The target was the biotin carboxyl carrier protein subunit of acetyl-CoA carboxylase from Gammaproteobacteria, or possibly one domain of it. Its site was a patch of strands and neighbouring loops, with hydrophobic side chains lying among a few charged ones.

Target sequence: QHDIESHIAGNLWQVSVAEGTRVEAGDVLVILESMKMEIPLTAPVAGVVKEVRAQPGSPVRAGQRVVVIEEV

Starting design, an 81-residue helical minibinder: SRRARRVRKALDLVRNLARQRVARARAAGGGSVSREEIEDIFSHHREAARYALRALGLSEEEEERIRAREFGKARRAVIAQ

The two are predicted to dock like this:
């Protein structure tokens, strides 16, 4: 199981996956916005999305868990 | 290769985000955006690309070389418009 954490404080701009979505390493999970850049958070491994813990427009903090993936 | 495909996908995503940010800035500025603002946007998104690439197993040198090349090209194309 992998917890996908934001590396930075910012806002969650887009959510690209839902619970149950299958992903491969490198697939976009969410896009954050901080300062003047949009930062994709991507899957580190292939797996299935177990949880999505944020919604578009909500703030996120550095270290905040936003997606949980169960590795396949 | 699978890694090369994943690298291209990640870079395309971040480059498209940078271009969209320029387009939004241009619209907000009445149809124009300064070269300095374009350069700043691409500089920040070049750094953002680090996060997209970190899970793919590239060396730091390879990652930096790829980011510098691919964002430099995209930046120049947008500035030339």
């Amino acid at each position: 199981q992998h917890d996908i954490e934001s590396h930075i404080a910012g806002n969650l701009w887009q959510v690209s996956v839902a619970e149950g979505t299958r992903v491969e390493a490198g697939d976009v999970l969410v896009i954050l916005e901080s300062m003047k850049m949009e930062i994709p958070l991507t899957a580190p491994v292939a797996g299935v999305v177990k949880e999505v813990r944020a919604q578009p427009g909500s703030p996120v903090r550095a270290g905040q868990r936003v997606v949980v993936i169960e590795e396949v | 290769s699978r890694r090369a495909r994943r690298v291209r996908k990640a870079l395309d995503l971040v480059r498209n985000l940078a271009r969209q940010r320029v387009a939004r800035a241009r619209a907000a500025g009445g149809g124009s955006v300064s070269r300095e603002e374009i350069e700043d946007i691409f500089s920040h998104h070049r750094e953002a690309a680090r996060y997209a690439l970190r899970a793919l197993g590239l060396s730091e040198e390879e990652e930096e070389r790829i980011r510098a090349r691919e964002f430099g090209k995209a930046r120049r194309a947008v500035i030339a418009q």

At the start, the binder's first helix laid Leu13, Val14 and Leu17 over a target surface that included Val28, Ile31 and Pro40. On the same helix, Lys9 paired with target Asp27, and Arg21 and Arg24 with target Glu38. The second helix ran along target Lys36 to Ile39. All structures and binding outcomes here were computed rather than measured.

The read on the first mutant, H45Q, was a large predicted gain in affinity over the starting design. Binder His45, on the second helix, had rested on target Met37 and hydrogen-bonded to both the backbone and side chain of Glu38. Gln45 kept the backbone bond and lay against Glu38, while several contacts shifted elsewhere. A flexible amide may have met that strand backbone more comfortably than a ring. This mutant became the running best.

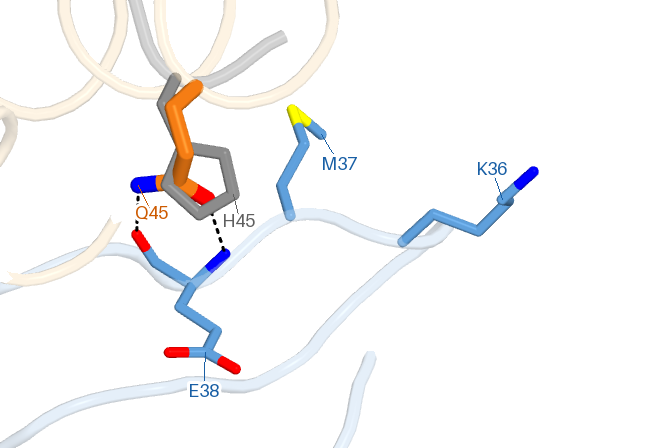
H45Q beside target Lys36, Met37 and Glu38, with the old side chain gray, the new one orange and target residues blue. Only one of the repeated predictions is pictured each time, with dashes for its possible hydrogen bonds; the text goes by what most predictions agree on, which may be fewer bonds.

For L13W, A52K and R54K together, the predicted binding verdict was much worse. These binder positions had touched target Val28, Pro40 and His7, but the mutant could not be placed reliably. Tryptophan or lysine may have crowded the surface around target Pro40, and the set was dropped.

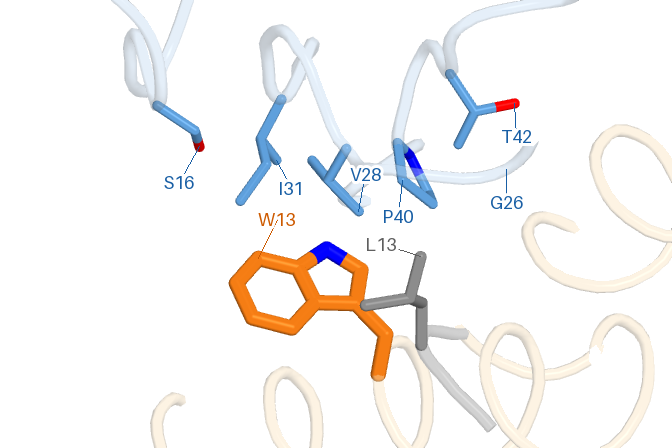
L13W near target Val28, Ile31, Pro40 and Thr42.

Modelled with the target, the L13I and A52P mutant seemed a far stronger binder. Binder Ile13 covered target Val28 and Pro40 as leucine had, Pro52 only grazed Pro40 where alanine had packed, and binder Tyr51 gained contact with target His7. Isoleucine's branching may have fitted the hydrophobic patch better, but neither substitution was tested alone. Both were carried forward.

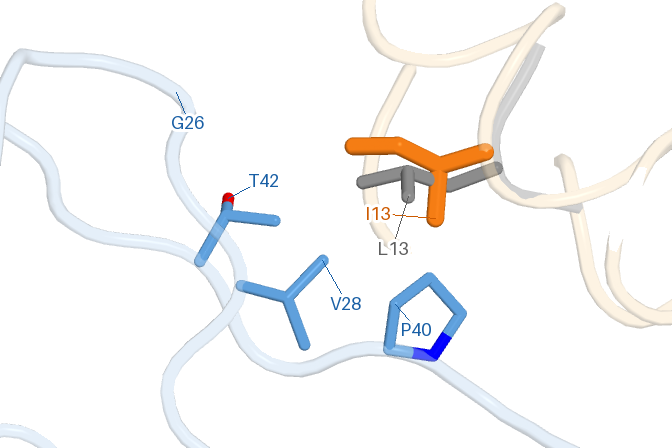
L13I near target Val28, Pro40 and Thr42.

Set against the running best, the K9Q, V14I and L17R mutant was predicted to bind far less well. Binder Gln9 lost the salt bridge to target Asp27, while Ile14 stayed on target Pro40. Binder Arg17 paired with target Glu38 but gave up leucine's contact with Pro40. The new charge pair apparently could not make up for the losses.

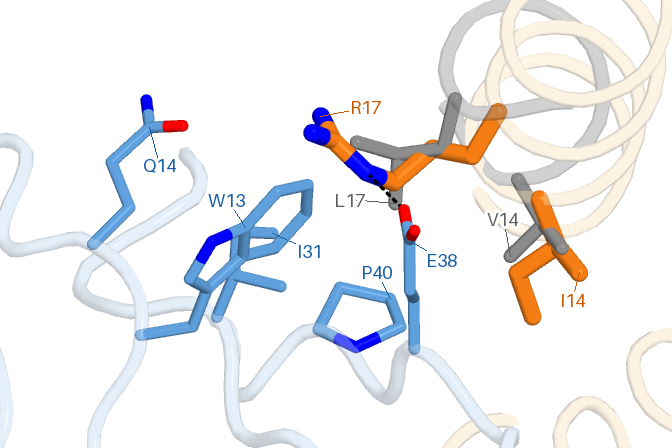
L17R and V14I near target Trp13, Ile31, Glu38 and Pro40.

If the binder took on K9E, Q45N and E47L, its engagement was expected to be severely impaired. No dependable complex emerged. Binder Glu9 would have faced the like charge of target Asp27, and the shorter Asn45 may have failed to reach the backbone of target Glu38. Binder Glu47 had only brushed target Met37.

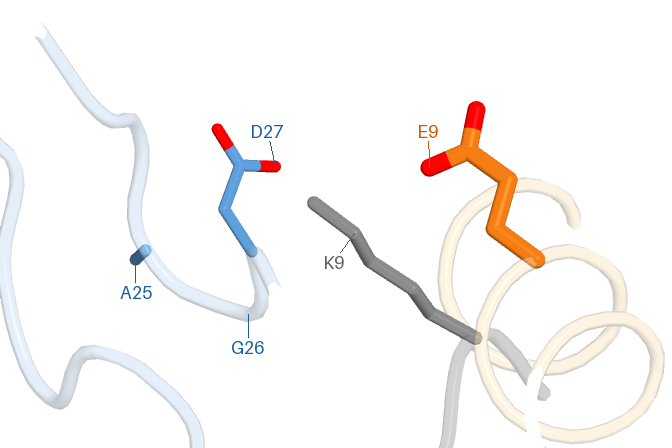
K9E beside target Ala25, Gly26 and Asp27.

With V33I, predicted binding moved in neither direction. This binder loop position made no lasting target contact with either side chain, so the extra methyl group presumably had nothing to meet. Valine was retained.

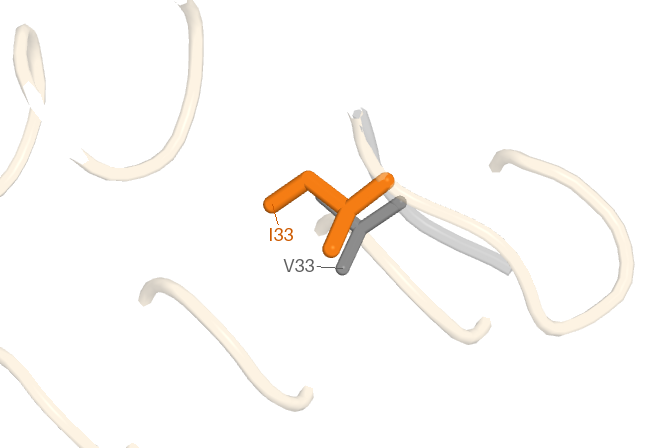
V33I, with no target residue close enough to be drawn.

The read on K9E, D40N and E47Q was a predicted loss in affinity. Binder Glu9 let go of the target loop from Ala25 to Asp27, and Asn40 lost aspartate's salt bridge to target Lys36. Binder position 47 still skimmed target Met37. Charge reversal beside target Asp27 was a plausible cause, though it was not isolated.

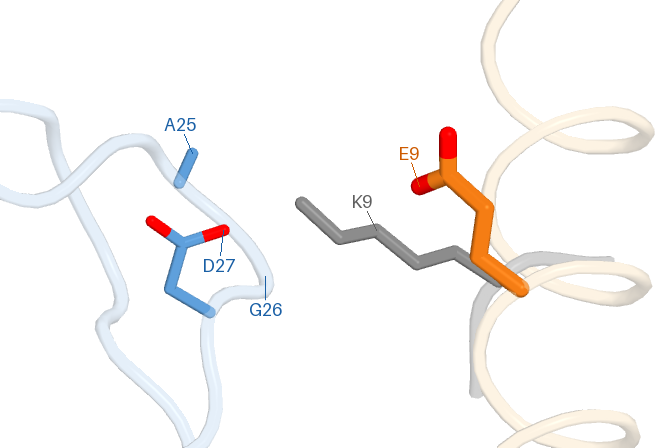
K9E near the target loop of Ala25, Gly26 and Asp27.

The computed verdict on H44M with A48N was that binding worsened greatly. Binder His44 had lain against target Lys36 and Met37, and Ala48 against target Met37 and Ile39. The mutant had no trustworthy placement, perhaps because a larger, polar asparagine suited that close hydrophobic contact poorly.

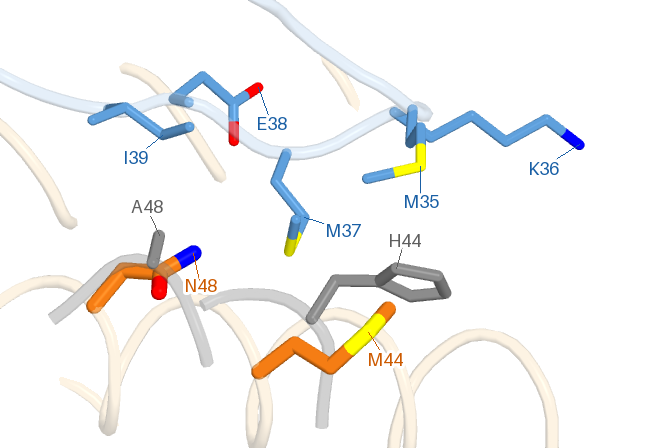
A48N and H44M along target Met35 to Ile39.

In the model, the R6V, L17D and A48P mutant seemed a far weaker binder, and its position on the target was uncertain. Binder Arg6 had touched target Ala25. Binder Asp17 would have replaced hydrophobic packing with a negative charge beside target Glu38, and Pro48 may have distorted the second helix.

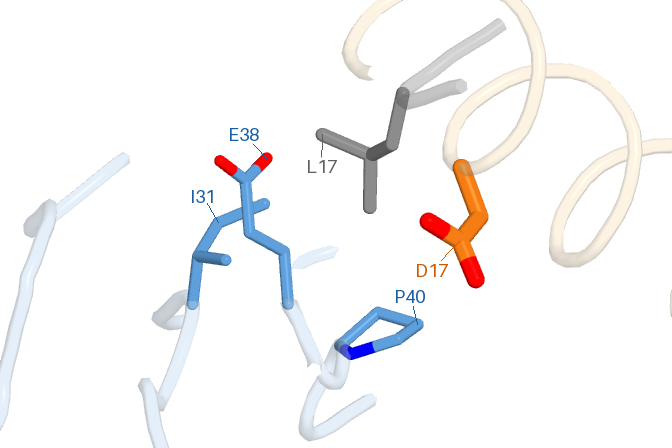
L17D laid onto the earlier design's pose, near target Ile31, Glu38 and Pro40.

Compared with the running best, H44A was about the same in predicted binding. Binder Ala44 scarcely reached target Lys36 and Met37, and the salt bridge from binder Asp40 to Lys36 also disappeared. Neither that bridge nor the histidine's packing therefore seemed essential. The substitution was not kept.

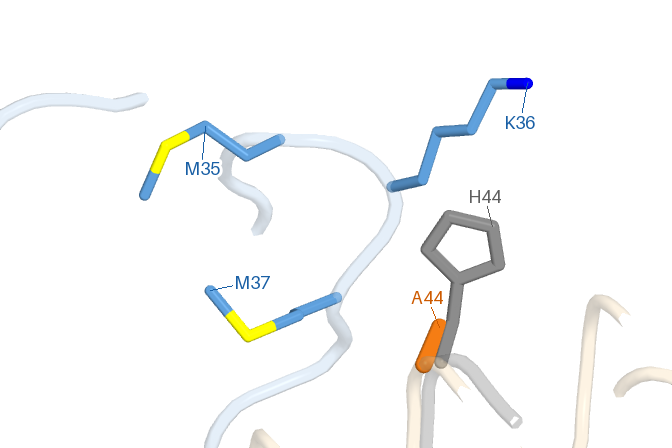
H44A beside target Met35, Lys36 and Met37.

If the binder took on H44R instead, its engagement was expected to be impaired. Binder Arg44 gained a hydrogen bond to the backbone of target Met35, but left Met37 and brought positive charge close to Lys36. Binder Arg6 also lost target Ala25. Since alanine had been tolerated, repulsion was a likelier explanation than lost packing.

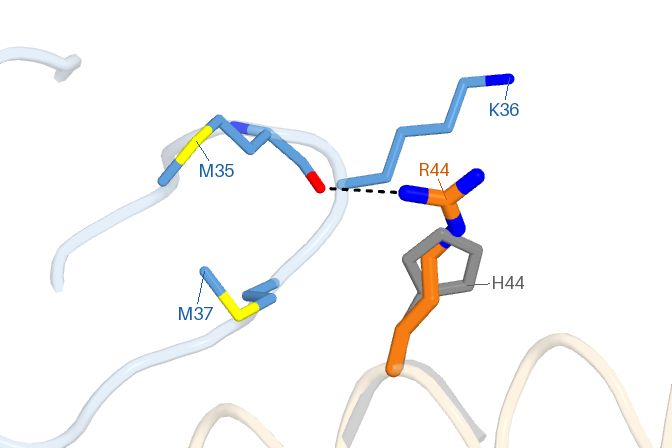
H44R beside target Met35, Lys36 and Met37.

For L17E with A48N, the direction of predicted binding was steeply downward, and no credible docking remained. Both substitutions put polar groups where the binder had covered hydrophobic target residues: Ile31 and Pro40 for the first, Met37 and Ile39 for the second. Target Glu38 may also have repelled the new glutamate.

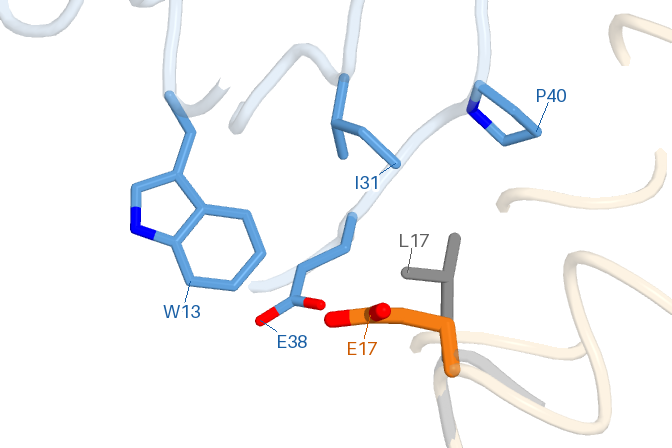
L17E laid onto the earlier design's pose, near target Trp13, Ile31, Glu38 and Pro40.

The read on R21V, Q45L and E47K was a large predicted loss in affinity, with the complex left unresolved. Binder Arg21 had bonded to the backbone of target Lys36 and paired with Glu38, whose own backbone was held by binder Gln45. Valine and leucine side chains could supply none of these polar bonds, which probably contributed.

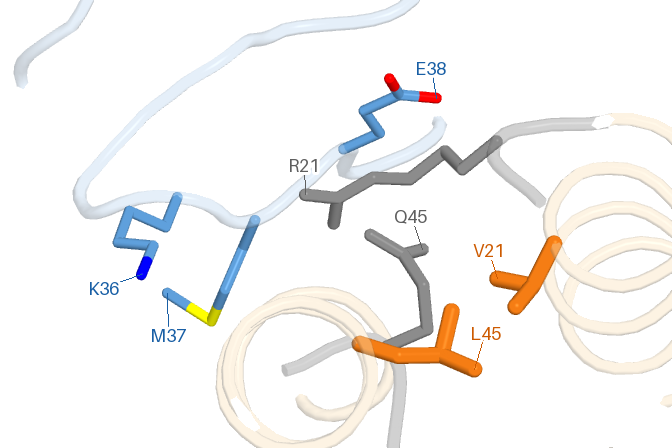
R21V and Q45L laid onto the earlier design's pose, near target Lys36, Met37 and Glu38.

For I13V with A48T, the predicted binding verdict was much worse. Both residues kept their target partners, and binder Pro52 settled onto target Pro40. However, binder Lys9 lost its bond to the target Ala25 backbone, Val14 left target Pro40, and Tyr51 left target Ile8. Less bulk on one helix and more on the other may have tilted the binder.

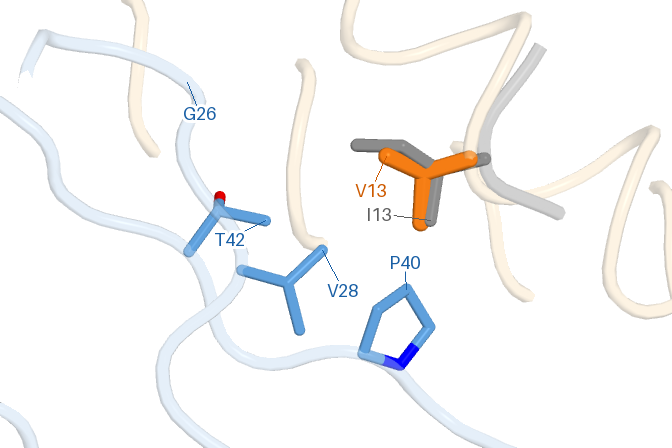
I13V near target Val28, Pro40 and Thr42.

Modelled in complex, the R3Q, R6L and E39V mutant seemed a stronger binder. Only binder position 6 touched the target steadily, with leucine replacing arginine against target Ala25. A nonpolar side chain may have suited that methyl group better, but the contacts did not establish the cause. All three substitutions entered the running best.

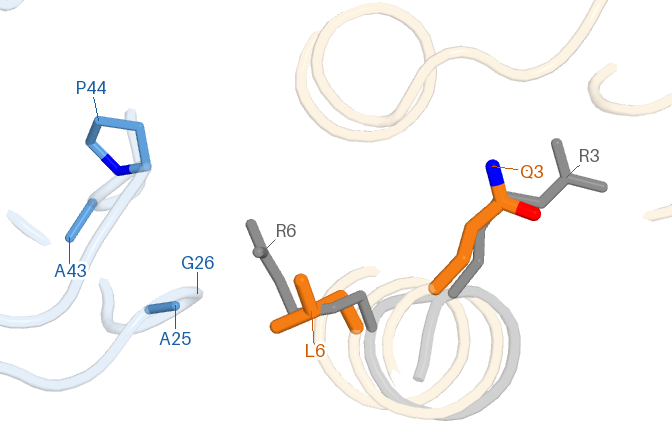
R6L and R3Q with target Ala25, Gly26, Ala43 and Pro44.

Set against this new running best, I79L was indistinguishable in predicted binding. Neither side chain at this position on the binder's third helix engaged the target consistently, and isoleucine stayed.

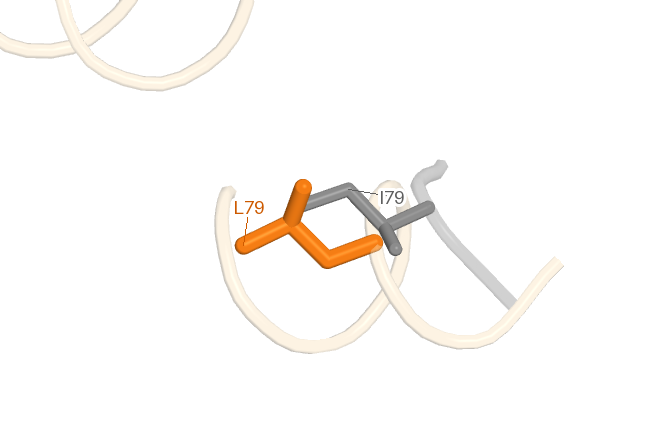
I79L, with no target residue near enough to be drawn.

If the binder took on K9M, L17I and D40R, its engagement was expected to be impaired. Binder Met9 kept only its contact with target Gly26, Ile17 no longer reached target Ile31, and Arg40 lost the pairing with target Lys36. That pairing had seemed dispensable in H44A, so the first two changes were the likelier causes, although arginine's charge could also have mattered.

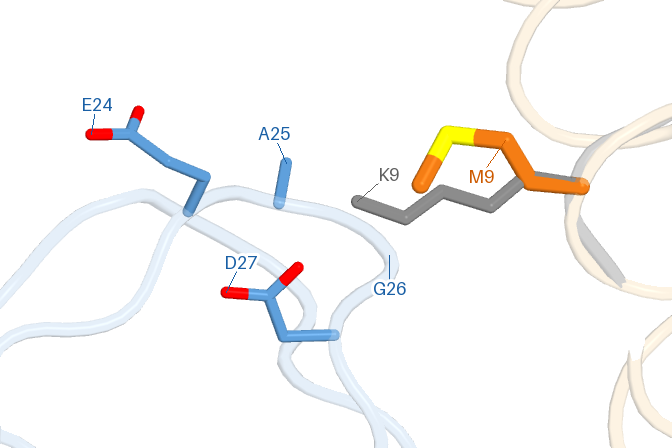
K9M beside target Glu24, Ala25, Gly26 and Asp27.

With L6M, K9L and L17V, predicted binding went sharply downward. Binder Met6 stayed on target Ala25, but Leu9 merely brushed it and lost lysine's polar bonds. Binder Val17 touched target Glu38 without reaching Ile31 or Pro40. The mutant thus appeared to give up both a charged anchor and central packing.

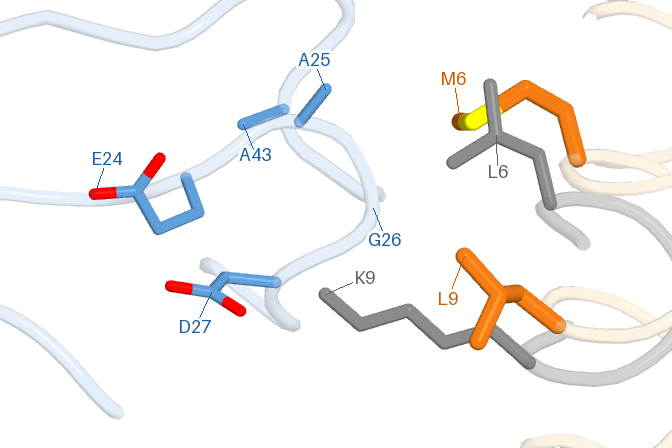
K9L and L6M near target Glu24 to Asp27 and Ala43.

The read on V14E, R21W and D40N was a large predicted loss in affinity, and no bound arrangement could be assigned with confidence. Binder Glu14 would have put a charge against target Pro40, while Trp21 and Asn40 could not form the salt bridges to target Glu38 and Lys36. Their separate shares were unknown.

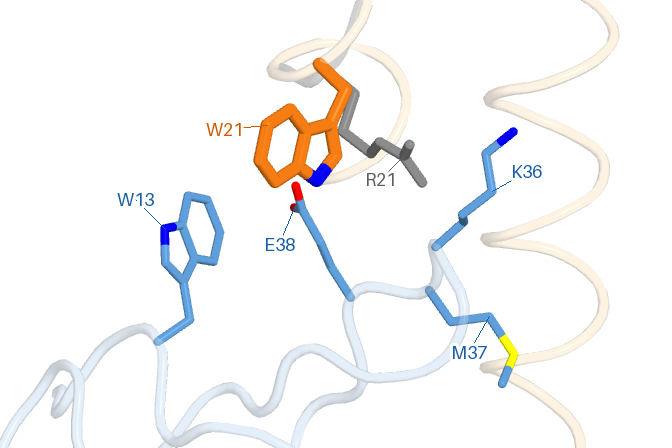
R21W laid onto the earlier design's pose, near target Trp13, Lys36, Met37 and Glu38.

The best design overall carried R3Q, R6L, L13I, E39V, H45Q and A52P. It was predicted to bind far better than the start, with a confidently modelled interface.

Final sequence: SRQARLVRKALDIVRNLARQRVARARAAGGGSVSREEIVDIFSHQREAARYPLRALGLSEEEEERIRAREFGKARRAVIAQ

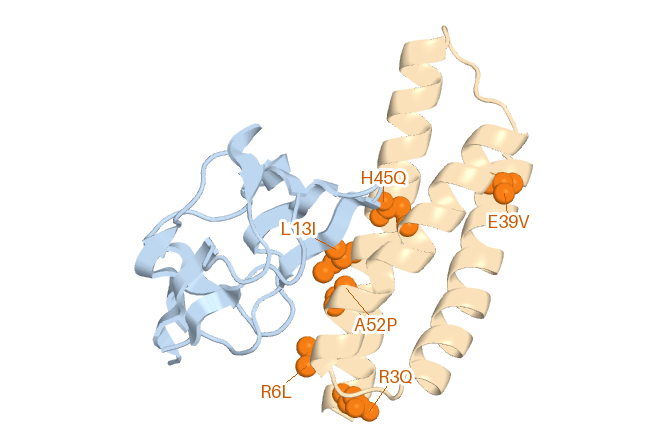
The whole final complex, with the target pale blue, the binder pale orange and side chains that differ from the start as orange spheres.

The predictions favored a binder that covered target Val28, Ile31 and Pro40 with medium-sized aliphatic side chains, namely Ile13, Val14 and Leu17. Around this core they favored binder Lys9 facing target Asp27, Arg21 and the unvaried Arg24 pairing with target Glu38, and Gln45 bonding to the Glu38 backbone. H45Q was the only gain traced to a single substitution, whereas binder Ile13, Pro52 and Leu6 arrived in combinations. The favored design also kept a small Ala48 against target Met37, and the unvaried Tyr51 across target His7, Ile8, Met37 and Ile39.

The predictions disfavored arginine at binder position 44 beside target Lys36, although alanine was tolerated there. Judged only from combined substitutions, they also disfavored removing the positive charge at binder position 9 or 21, putting a charged or beta-branched residue at 17, enlarging 48, and using tryptophan or valine at 13. Conservative changes away from the interface left predicted binding about where it was.